# Exploring a minibinder interface with a HIT family protein

The starting design is a 66-residue minibinder that rests two helices and an N-terminal loop against a loop and adjoining strand of its target, a HIT family protein from a Planctomycetota bacterium.

Target sequence: MRNPDCIFCKIIAGEIPSVQVYGDDRVVAFLDINPIAPGHTLLVPREHHATLPETPPEVLAALMAAARPVAQGLLAATRGEGFNFFQFNGACSGQEVMHLHFHLIPRRARDGVSFQWKQGRYREGEMAALGERIRGAIRCV

Starting binder: SNLYSGLSKAQRERALKAGRKYYKYNSKLYREEMKSKDPELREMGRANLANLKAAYEIQLRDLGAQ

The two are predicted to dock like this:
């Protein structure tokens, strides 16, 4: 439930100073102290779960239910024109705190924020074959 | 509703104690950064201290310490 070594668990408990902007029985949202853009907010479950695949479905549902009012409030307060919504799973993907958290980052045109990625492509037949393997793996979960 | 409404009185008191300790420790670190010969590190230390102080004041209000 709680991990005493987790900085997000300490923030949720009020043991580390934070600017919390939302709270309900299952979910807390607080400002990132090193924001990508003004209003950069972290949306987290009160329960300690490391990644999305490890998190109970009802906790994930509570997170998404809270995401809507949090996003609406962020856009209004920052006069945002849009926002990014993303979440990392595992160190290889950029997760630095092993407590599930979604980023909400308010955005405006020409705000100087960019994300970099390199697109690839499939060789002939590879996409269909991988698709079948993925379908099979999902059925086994 | 209160952002910390799920905390008992005892939990609120533990949070206040832990938060005060965290604040004292980290504000000292940032004040040391403000003594750096590197002007960028000095400015980072100043900004970090100001932001920590603001977050701490808001947290005290939200915990009902006043």
């Amino acid at each position: 439930m709680r991990n005493p070594d987790c900085i997000f668990c300490k923030i949720i408990a009020g043991e580390i100073p934070s600017v919390q902007v939302y709270g309900d029985d299952r979910v807390v949202a607080f400002l990132d102290i090193n924001p990508i853009a003004p209003g950069h907010t972290l949306l987290v479950p009160r329960e300690h779960h490391a990644t999305l695949p490890e998190t109970p479905p009802e906790v994930l549902a509570a997170l998404m239910a809270a995401a809507r009012p949090v996003a609406q409030g962020l856009l209004a307060a920052t006069r945002g024109e849009g926002f990014n919504f993303f979440q990392f799973n595992g160190a290889c993907s950029g997760q630095e705190v092993m407590h599930l958290h979604f980023h909400l980052i308010p955005r405006r045109a020409r705000d100087g924020v960019s994300f970099q990625w390199k697109q690839g492509r499939y060789r002939e037949g590879e996409m269909a074959a991988l698709g079948e393997r993925i379908r099979g793996a999902i059925r086994c979960v | 509703s209160n952002l910390y409404s799920g905390l008992s009185k005892a939990q609120r008191e533990r949070a206040l104690k832990a938060g005060r300790k965290y604040y004292k420790y980290n504000s000292k670190l940032y004040r040391e950064e403000m003594k750096s010969k590197d002007p960028e590190l000095r400015e980072m230390g100043r900004a970090n201290l100001a932001n920590l102080k603001a977050a701490y004041e808001i947290q005290l209000r939200d915990l009902g310490a006043q």

The binder's first helix follows target Gly14 through Pro17, its second gathers around target Pro17, and its loop reaches target Gln20 and Tyr22. All structures and binding effects here are computed, and only experiments could confirm them.

Each step makes swaps in the binder and is compared with the current lead, the best design so far. Swaps carry forward only when a variant takes the lead.

## 1. Tyr22His

Binder Tyr22, in the first helix, lies against target Ile16 and Pro17. Can histidine do the same job?

Prediction: The swap is expected to weaken binding. Histidine keeps both contacts, but binder Leu52 loses target Pro17, suggesting that the larger ring supports neighbouring packing.

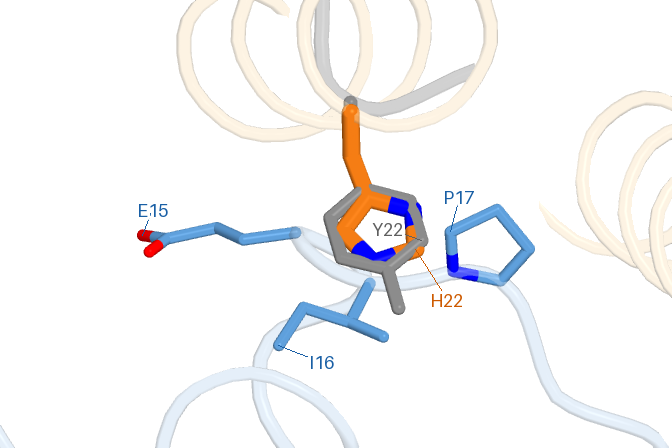
Tyr22His beside target Glu15, Ile16 and Pro17, with the old side chain gray, the new one orange and target residues blue. Throughout, dashed lines are the polar contacts of just the one model drawn; the description keeps to bonds found in a majority of the models.

## 2. Leu3Phe

In the binder's loop, Leu3 touches target Gln20 and Tyr22. What does an aromatic ring do here?

Prediction: Modelled binding strengthens, making this the current lead. Phe3 keeps both partners and adds target Val21, probably because its broad ring covers more of the strand.

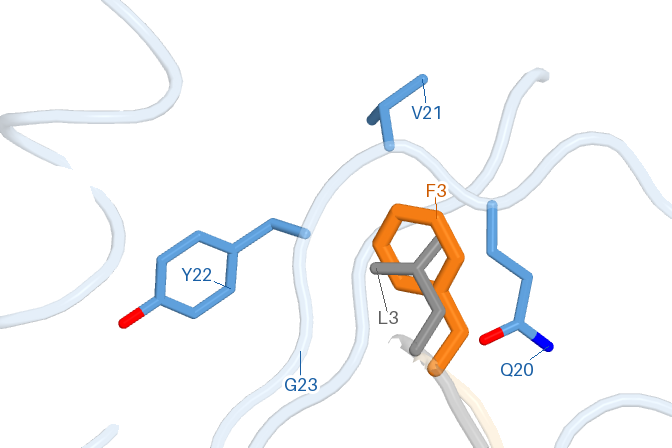
Leu3Phe with target Gln20, Val21 and Tyr22.

## 3. Ala15Val

Binder Ala15, in the first helix, sits on target Gly14. How does branched valine fare?

Prediction: Valine is predicted to be damaging. It still touches Gly14, but binder Tyr4 loses target Gln20, and binder Gly19 loses its backbone hydrogen bond to target Glu15. The added bulk may push the chains apart.

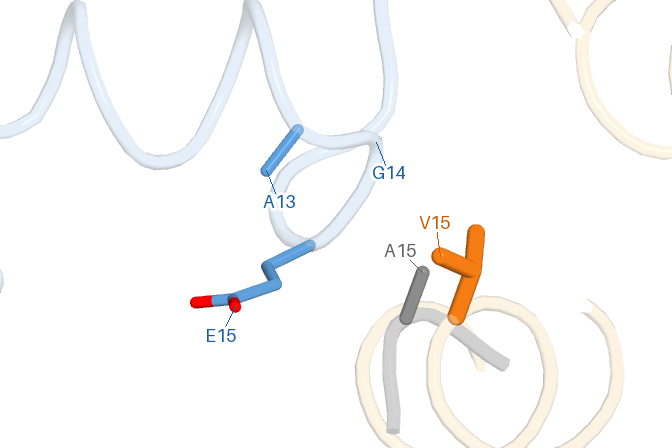
Ala15Val near target Ala13, Gly14 and Glu15.

## 4. Ala15Trp

What if tryptophan replaces the same alanine against target Gly14?

Prediction: Binding is expected to weaken greatly. No reliable bound arrangement emerges, plausibly because the double ring cannot fit so near the target backbone.

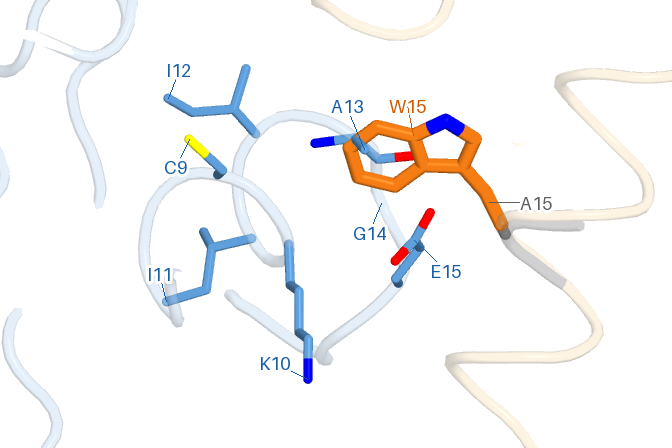
Ala15Trp laid onto the earlier pose, near target Cys9 through Glu15.

## 5. Phe3Met/Tyr56Ala

Binder Phe3 covers target Gln20 through Tyr22, while Tyr56 in the second helix meets target Pro17. What follows from removing both rings?

Prediction: The pair weakens computed binding. Both replacements keep the same partners, so the contacts do not explain the loss. Either swap might bury less surface.

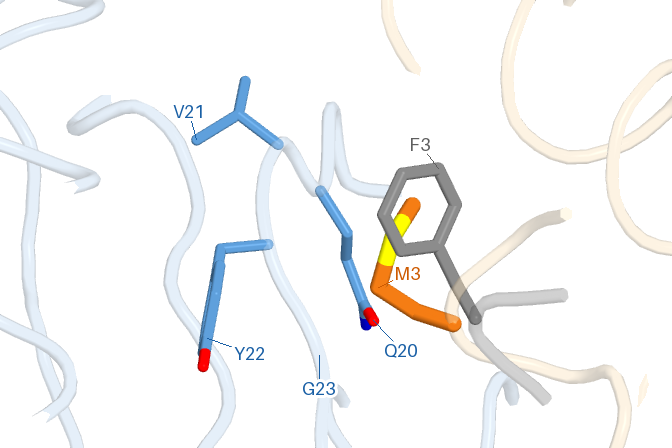
Phe3Met alongside target Gln20 through Gly23.

## 6. Ala55Trp

Ala55, in the binder's second helix, nestles against target Pro17 and Ser18. What happens with tryptophan?

Prediction: This is predicted to be severely damaging, and the binder's placement becomes uncertain. A space suited to a methyl group probably cannot hold an indole.

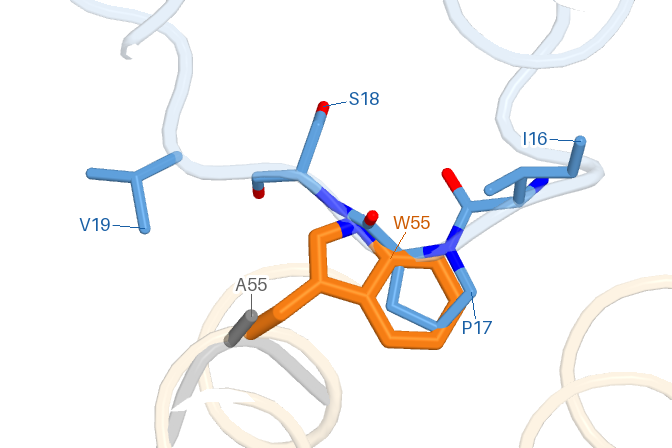
Ala55Trp overlaid on the earlier pose beside target Ile16 through Val19.

## 7. Tyr4Ser/Gln59Phe

Binder Tyr4 touches target Gly14 and hydrogen-bonds to target Gln20. Gln59, in the second helix, touches target Pro17 and bonds to the target backbone at Gly14 and Ile16. How do serine and phenylalanine compare?

Prediction: Much weaker binding is expected, with no dependable pose. Serine lacks tyrosine's reach and the phenylalanine side chain cannot make glutamine's hydrogen bonds, so either could be responsible.

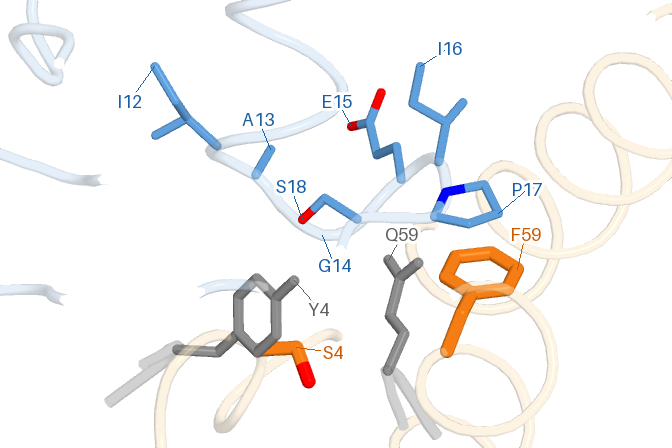
Tyr4Ser/Gln59Phe with target Ile12 through Ser18.

## 8. Ala15Leu

Leucine branches farther from the backbone than valine. Does it suit binder Ala15's place on target Gly14?

Prediction: Leucine greatly weakens modelled binding. It touches Gly14, but the links to target Gln20 and Glu15 break as they did with valine, again suggesting crowding. A new hydrogen bond from binder Asn51 to the target Ile33 backbone does not compensate.

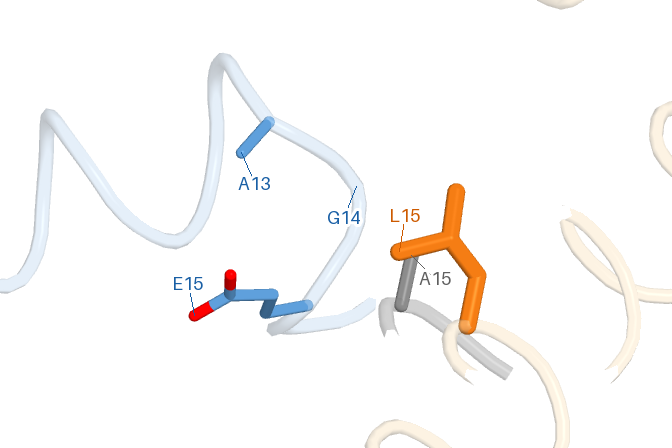
Ala15Leu beside target Ala13 through Glu15.

## 9. Ala15Leu/Leu63Arg

Binder Ala15 rests on target Gly14, which Leu63 in the second helix only grazes. What if leucine at 15 comes with arginine at 63?

Prediction: The combination is predicted to be very damaging and yields no trustworthy pose. Ala15Leu alone was already costly, so arginine's role is unclear.

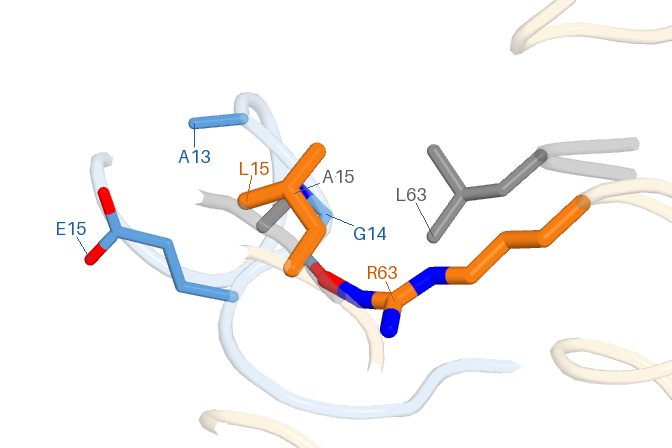
Ala15Leu/Leu63Arg around target Ala13 through Glu15.

## 10. Ala18Lys/Gly19Thr

In the binder's first helix, Ala18 touches target Glu15, and Gly19 bonds to it backbone to backbone. What do larger, polar side chains change?

Prediction: Together they are expected to strengthen binding, and the variant becomes the current lead. Lys18 forms a salt bridge with Glu15, while Thr19 keeps the backbone bond and adds packing. Binder Asn51 also touches target Ile33 and bonds to its backbone. Charge pairing plausibly helps, though neither swap is tested alone.

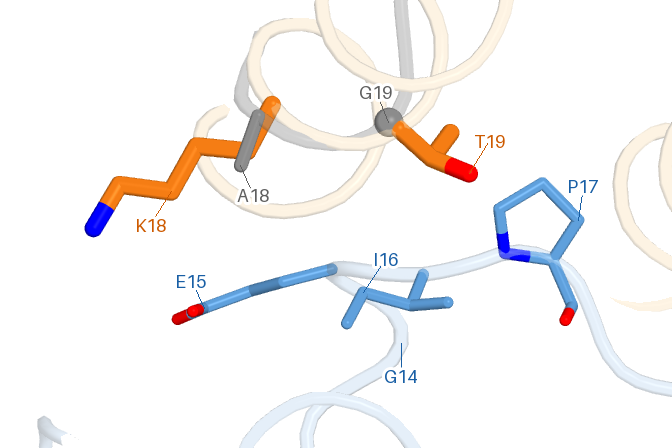
Ala18Lys/Gly19Thr with target Gly14 through Pro17.

## 11. Asn2His/Tyr23Phe/Gln59Thr

Binder Asn2 (loop) and Tyr23 (first helix) have no lasting target contact, whereas Gln59 bonds to the target backbone at Gly14 and Ile16. How does replacing all three turn out?

Prediction: The trio is computed to be advantageous and joins the current lead. Thr59 stays on target Pro17 and bonds instead to the target Ser18 backbone, while His2 and Phe23 remain unengaged. Binder Tyr4 gains target Ala13, and binder Asn51 loses its packing on Ile33. The relocated bond may seat the helix better, but credit cannot be assigned to one swap.

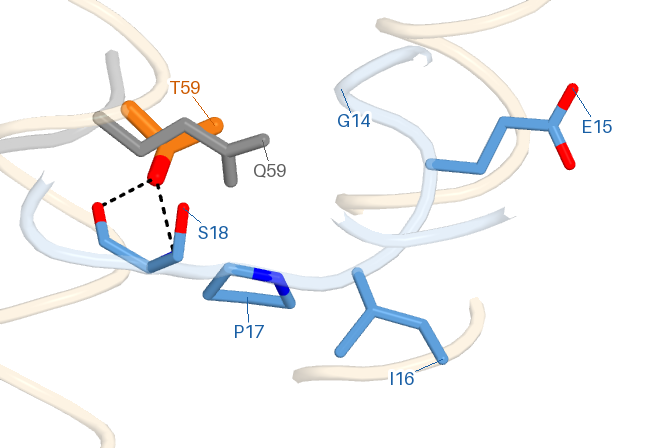
Gln59Thr near target Gly14 through Ser18.

## 12. Thr19Val/Tyr22Ile/Ala55Tyr

Binder Thr19 holds target Glu15, binder Tyr22 meets target Ile16 and Pro17, and binder Ala55 meets target Pro17 and Ser18. What comes of reshaping all three?

Prediction: Computed binding weakens sharply, leaving no convincing placement. Tyrosine at 55 may crowd the target loop, although the other swaps could contribute.

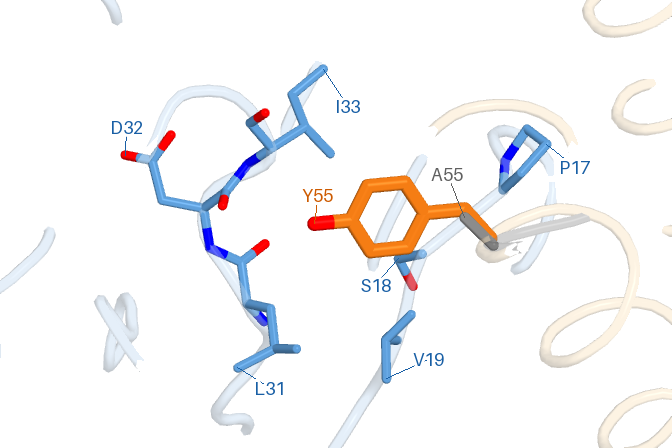
Ala55Tyr superimposed on the earlier pose, near target Pro17, Ser18, Val19 and Ile33.

## 13. Tyr4His/Tyr22Phe/Ala55Ser

Binder Tyr4 spans target Ala13, Gly14 and Gln20, while binder Tyr22 and Ala55 flank target Pro17. Are fairly similar side chains interchangeable here?

Prediction: The set is expected to be highly damaging. Phe22 and Ser55 keep their contacts, but His4 trades tyrosine's for a hydrogen bond to the target Ile12 backbone, and binder Ser1 bonds to the target Gly23 backbone. This points to a rearranged binder loop without proving it the cause.

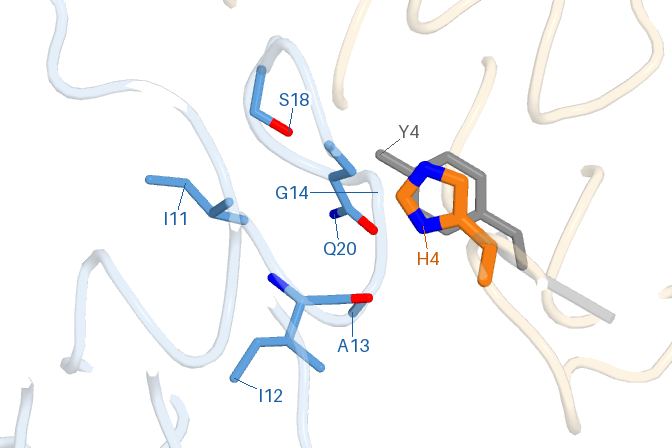
Tyr4His among target Ile12, Ala13, Gly14 and Gln20.

## 14. Phe3Tyr/Tyr4Phe/Ala15Ile

Binder Phe3 covers the target strand, Tyr4 bonds to target Gln20, and Ala15 meets target Gly14. What if the rings trade places and alanine becomes isoleucine?

Prediction: A large weakening of binding is predicted. All three keep their packing partners, but Phe4 lacks the Gln20 hydrogen bond and binder Thr19 loses its backbone bond to target Glu15. Both the missing hydroxyl and bulk at 15 may matter.

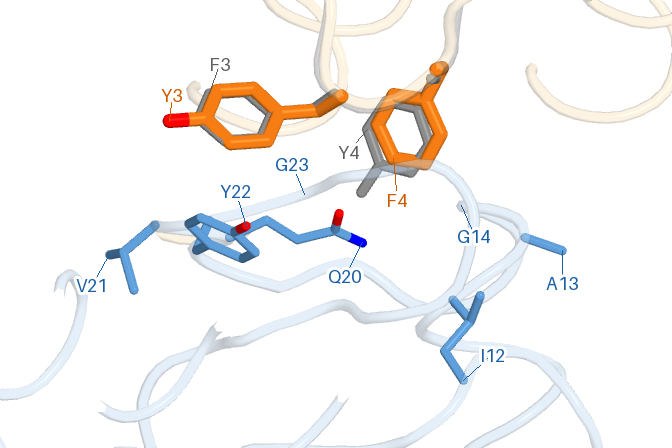
Phe3Tyr/Tyr4Phe with target Ala13, Gly14 and Gln20 through Gly23.

## 15. Arg20Lys/Ile58Ser

Binder Arg20, in the first helix, has no consistent target partner, and Ile58, in the second, touches target Val19. How much do these side chains matter?

Prediction: Both swaps are expected to be tolerated, with binding about unchanged, so the current lead stays. Ser58 still touches Val19, suggesting that this contact does not need a large hydrophobic group.

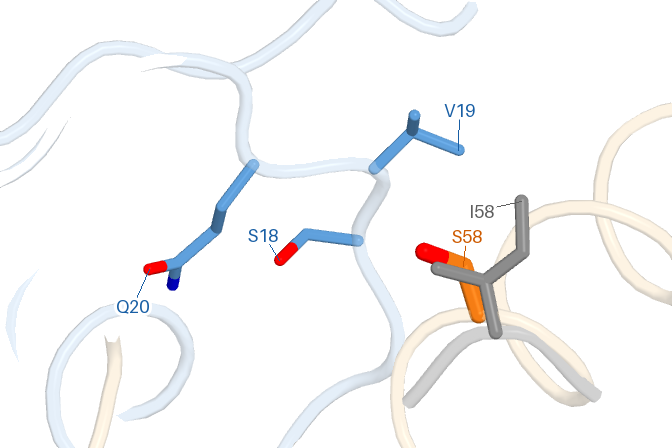
Ile58Ser beside target Ser18, Val19 and Gln20.

## 16. Tyr25Lys

Tyr25, in the binder's first helix, makes no persistent target contact. Does a positive charge here have an effect?

Prediction: The swap is computed to be neutral and is not kept. Lysine also finds no steady partner, probably because the position lies outside the interface.

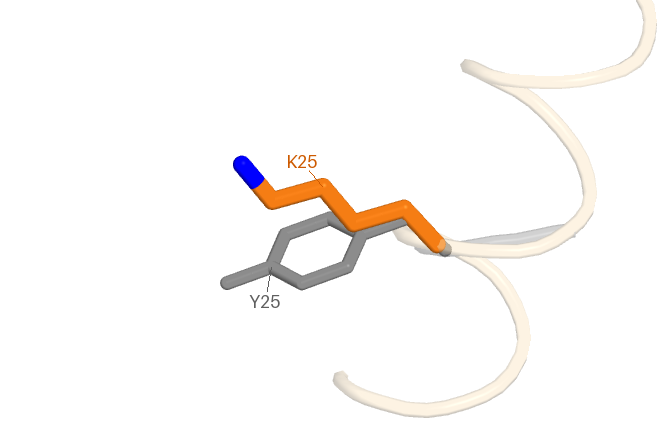
Tyr25Lys, with no target residue near enough to draw.

## 17. Ala15Glu/Leu52Phe/Ala55Leu

Binder Ala15 faces target Gly14, while second-helix Leu52 and Ala55 share target Pro17. What does enlarging all three do?

Prediction: Expected binding is far weaker, and no pose can be trusted. Crowding at 15 or 55 would fit earlier steps, but the effects cannot be separated.

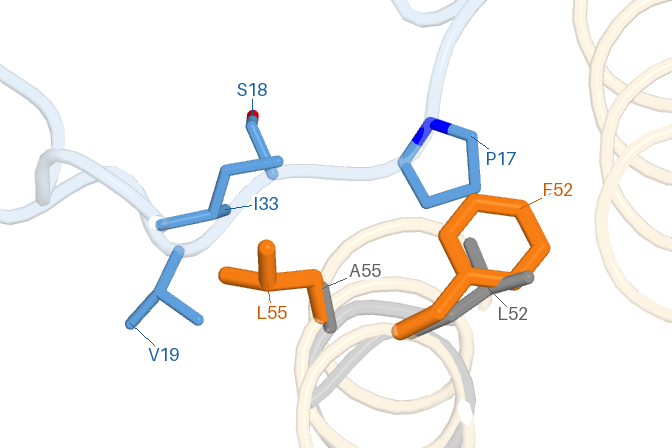
Leu52Phe/Ala55Leu placed on the earlier pose, with target Pro17, Ser18, Val19 and Ile33.

## 18. Phe3Gln/Tyr4His/Ala15Gln

Binder Phe3 and Tyr4 both touch target Gln20, and Ala15 abuts target Gly14. Can more polar residues serve?

Prediction: These swaps are predicted to be strongly damaging, with no credible docking arrangement. Lost aromatic packing and extra bulk at 15 are both plausible causes.

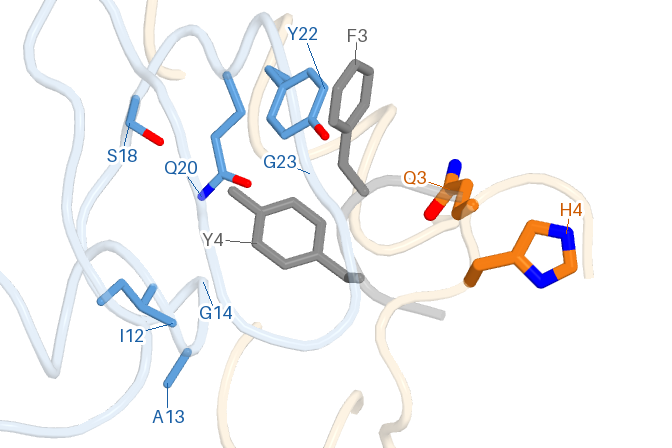
Phe3Gln/Tyr4His laid onto the earlier pose, near target Gly14, Gln20 and Tyr22.

## 19. Tyr4Asn

Binder Tyr4 lies across target Ala13, Gly14 and Gln20, hydrogen-bonding to the last. Can asparagine's amide substitute?

Prediction: Asparagine weakens modelled binding and holds no stable target contact. It is probably too short to reach tyrosine's partners.

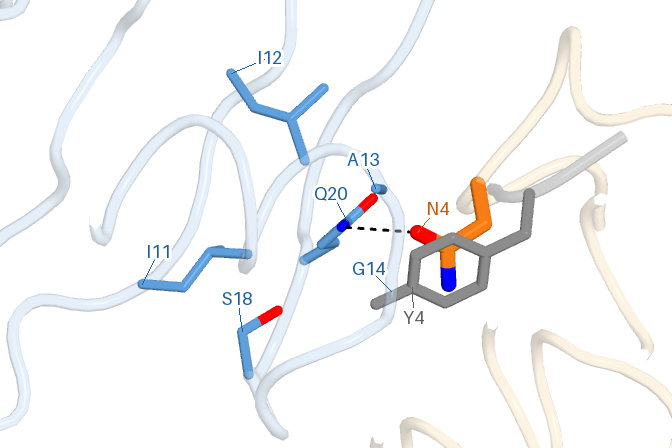
Tyr4Asn with target Ala13, Gly14 and Gln20.

## The resulting design and what the target favors

The best design comes from step 11 and is predicted to bind far better than the start. It carries Asn2His/Leu3Phe/Ala18Lys/Gly19Thr/Tyr23Phe/Gln59Thr.

Final binder: SHFYSGLSKAQRERALKKTRKYFKYNSKLYREEMKSKDPELREMGRANLANLKAAYEITLRDLGAQ

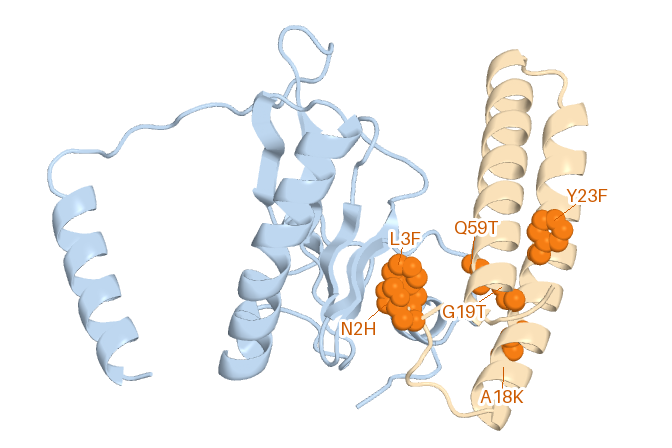
The final complex, with the target pale blue, the binder pale orange and side chains that differ from the start as orange spheres.

The predictions favor two aromatic residues in the binder's loop: phenylalanine at 3 to cover target Gln20 through Tyr22, and tyrosine at 4 for both packing and a hydrogen bond to target Gln20. They also favor the binder pair Lys18 and Thr19 at target Glu15, and binder Tyr22, Leu52 and Tyr56 around target Pro17. Binder Asn51 and Thr59 offer polar groups to the target backbone, though Thr59 was tested only alongside other swaps.

Binder positions 15 and 55 fare best as alanine, since every variant enlarging either is predicted to bind more weakly. Positions 20, 25 and 58 appear more forgiving. The predictions argue against adding bulk where the helices meet the target loop, and against giving up the tyrosine at 4.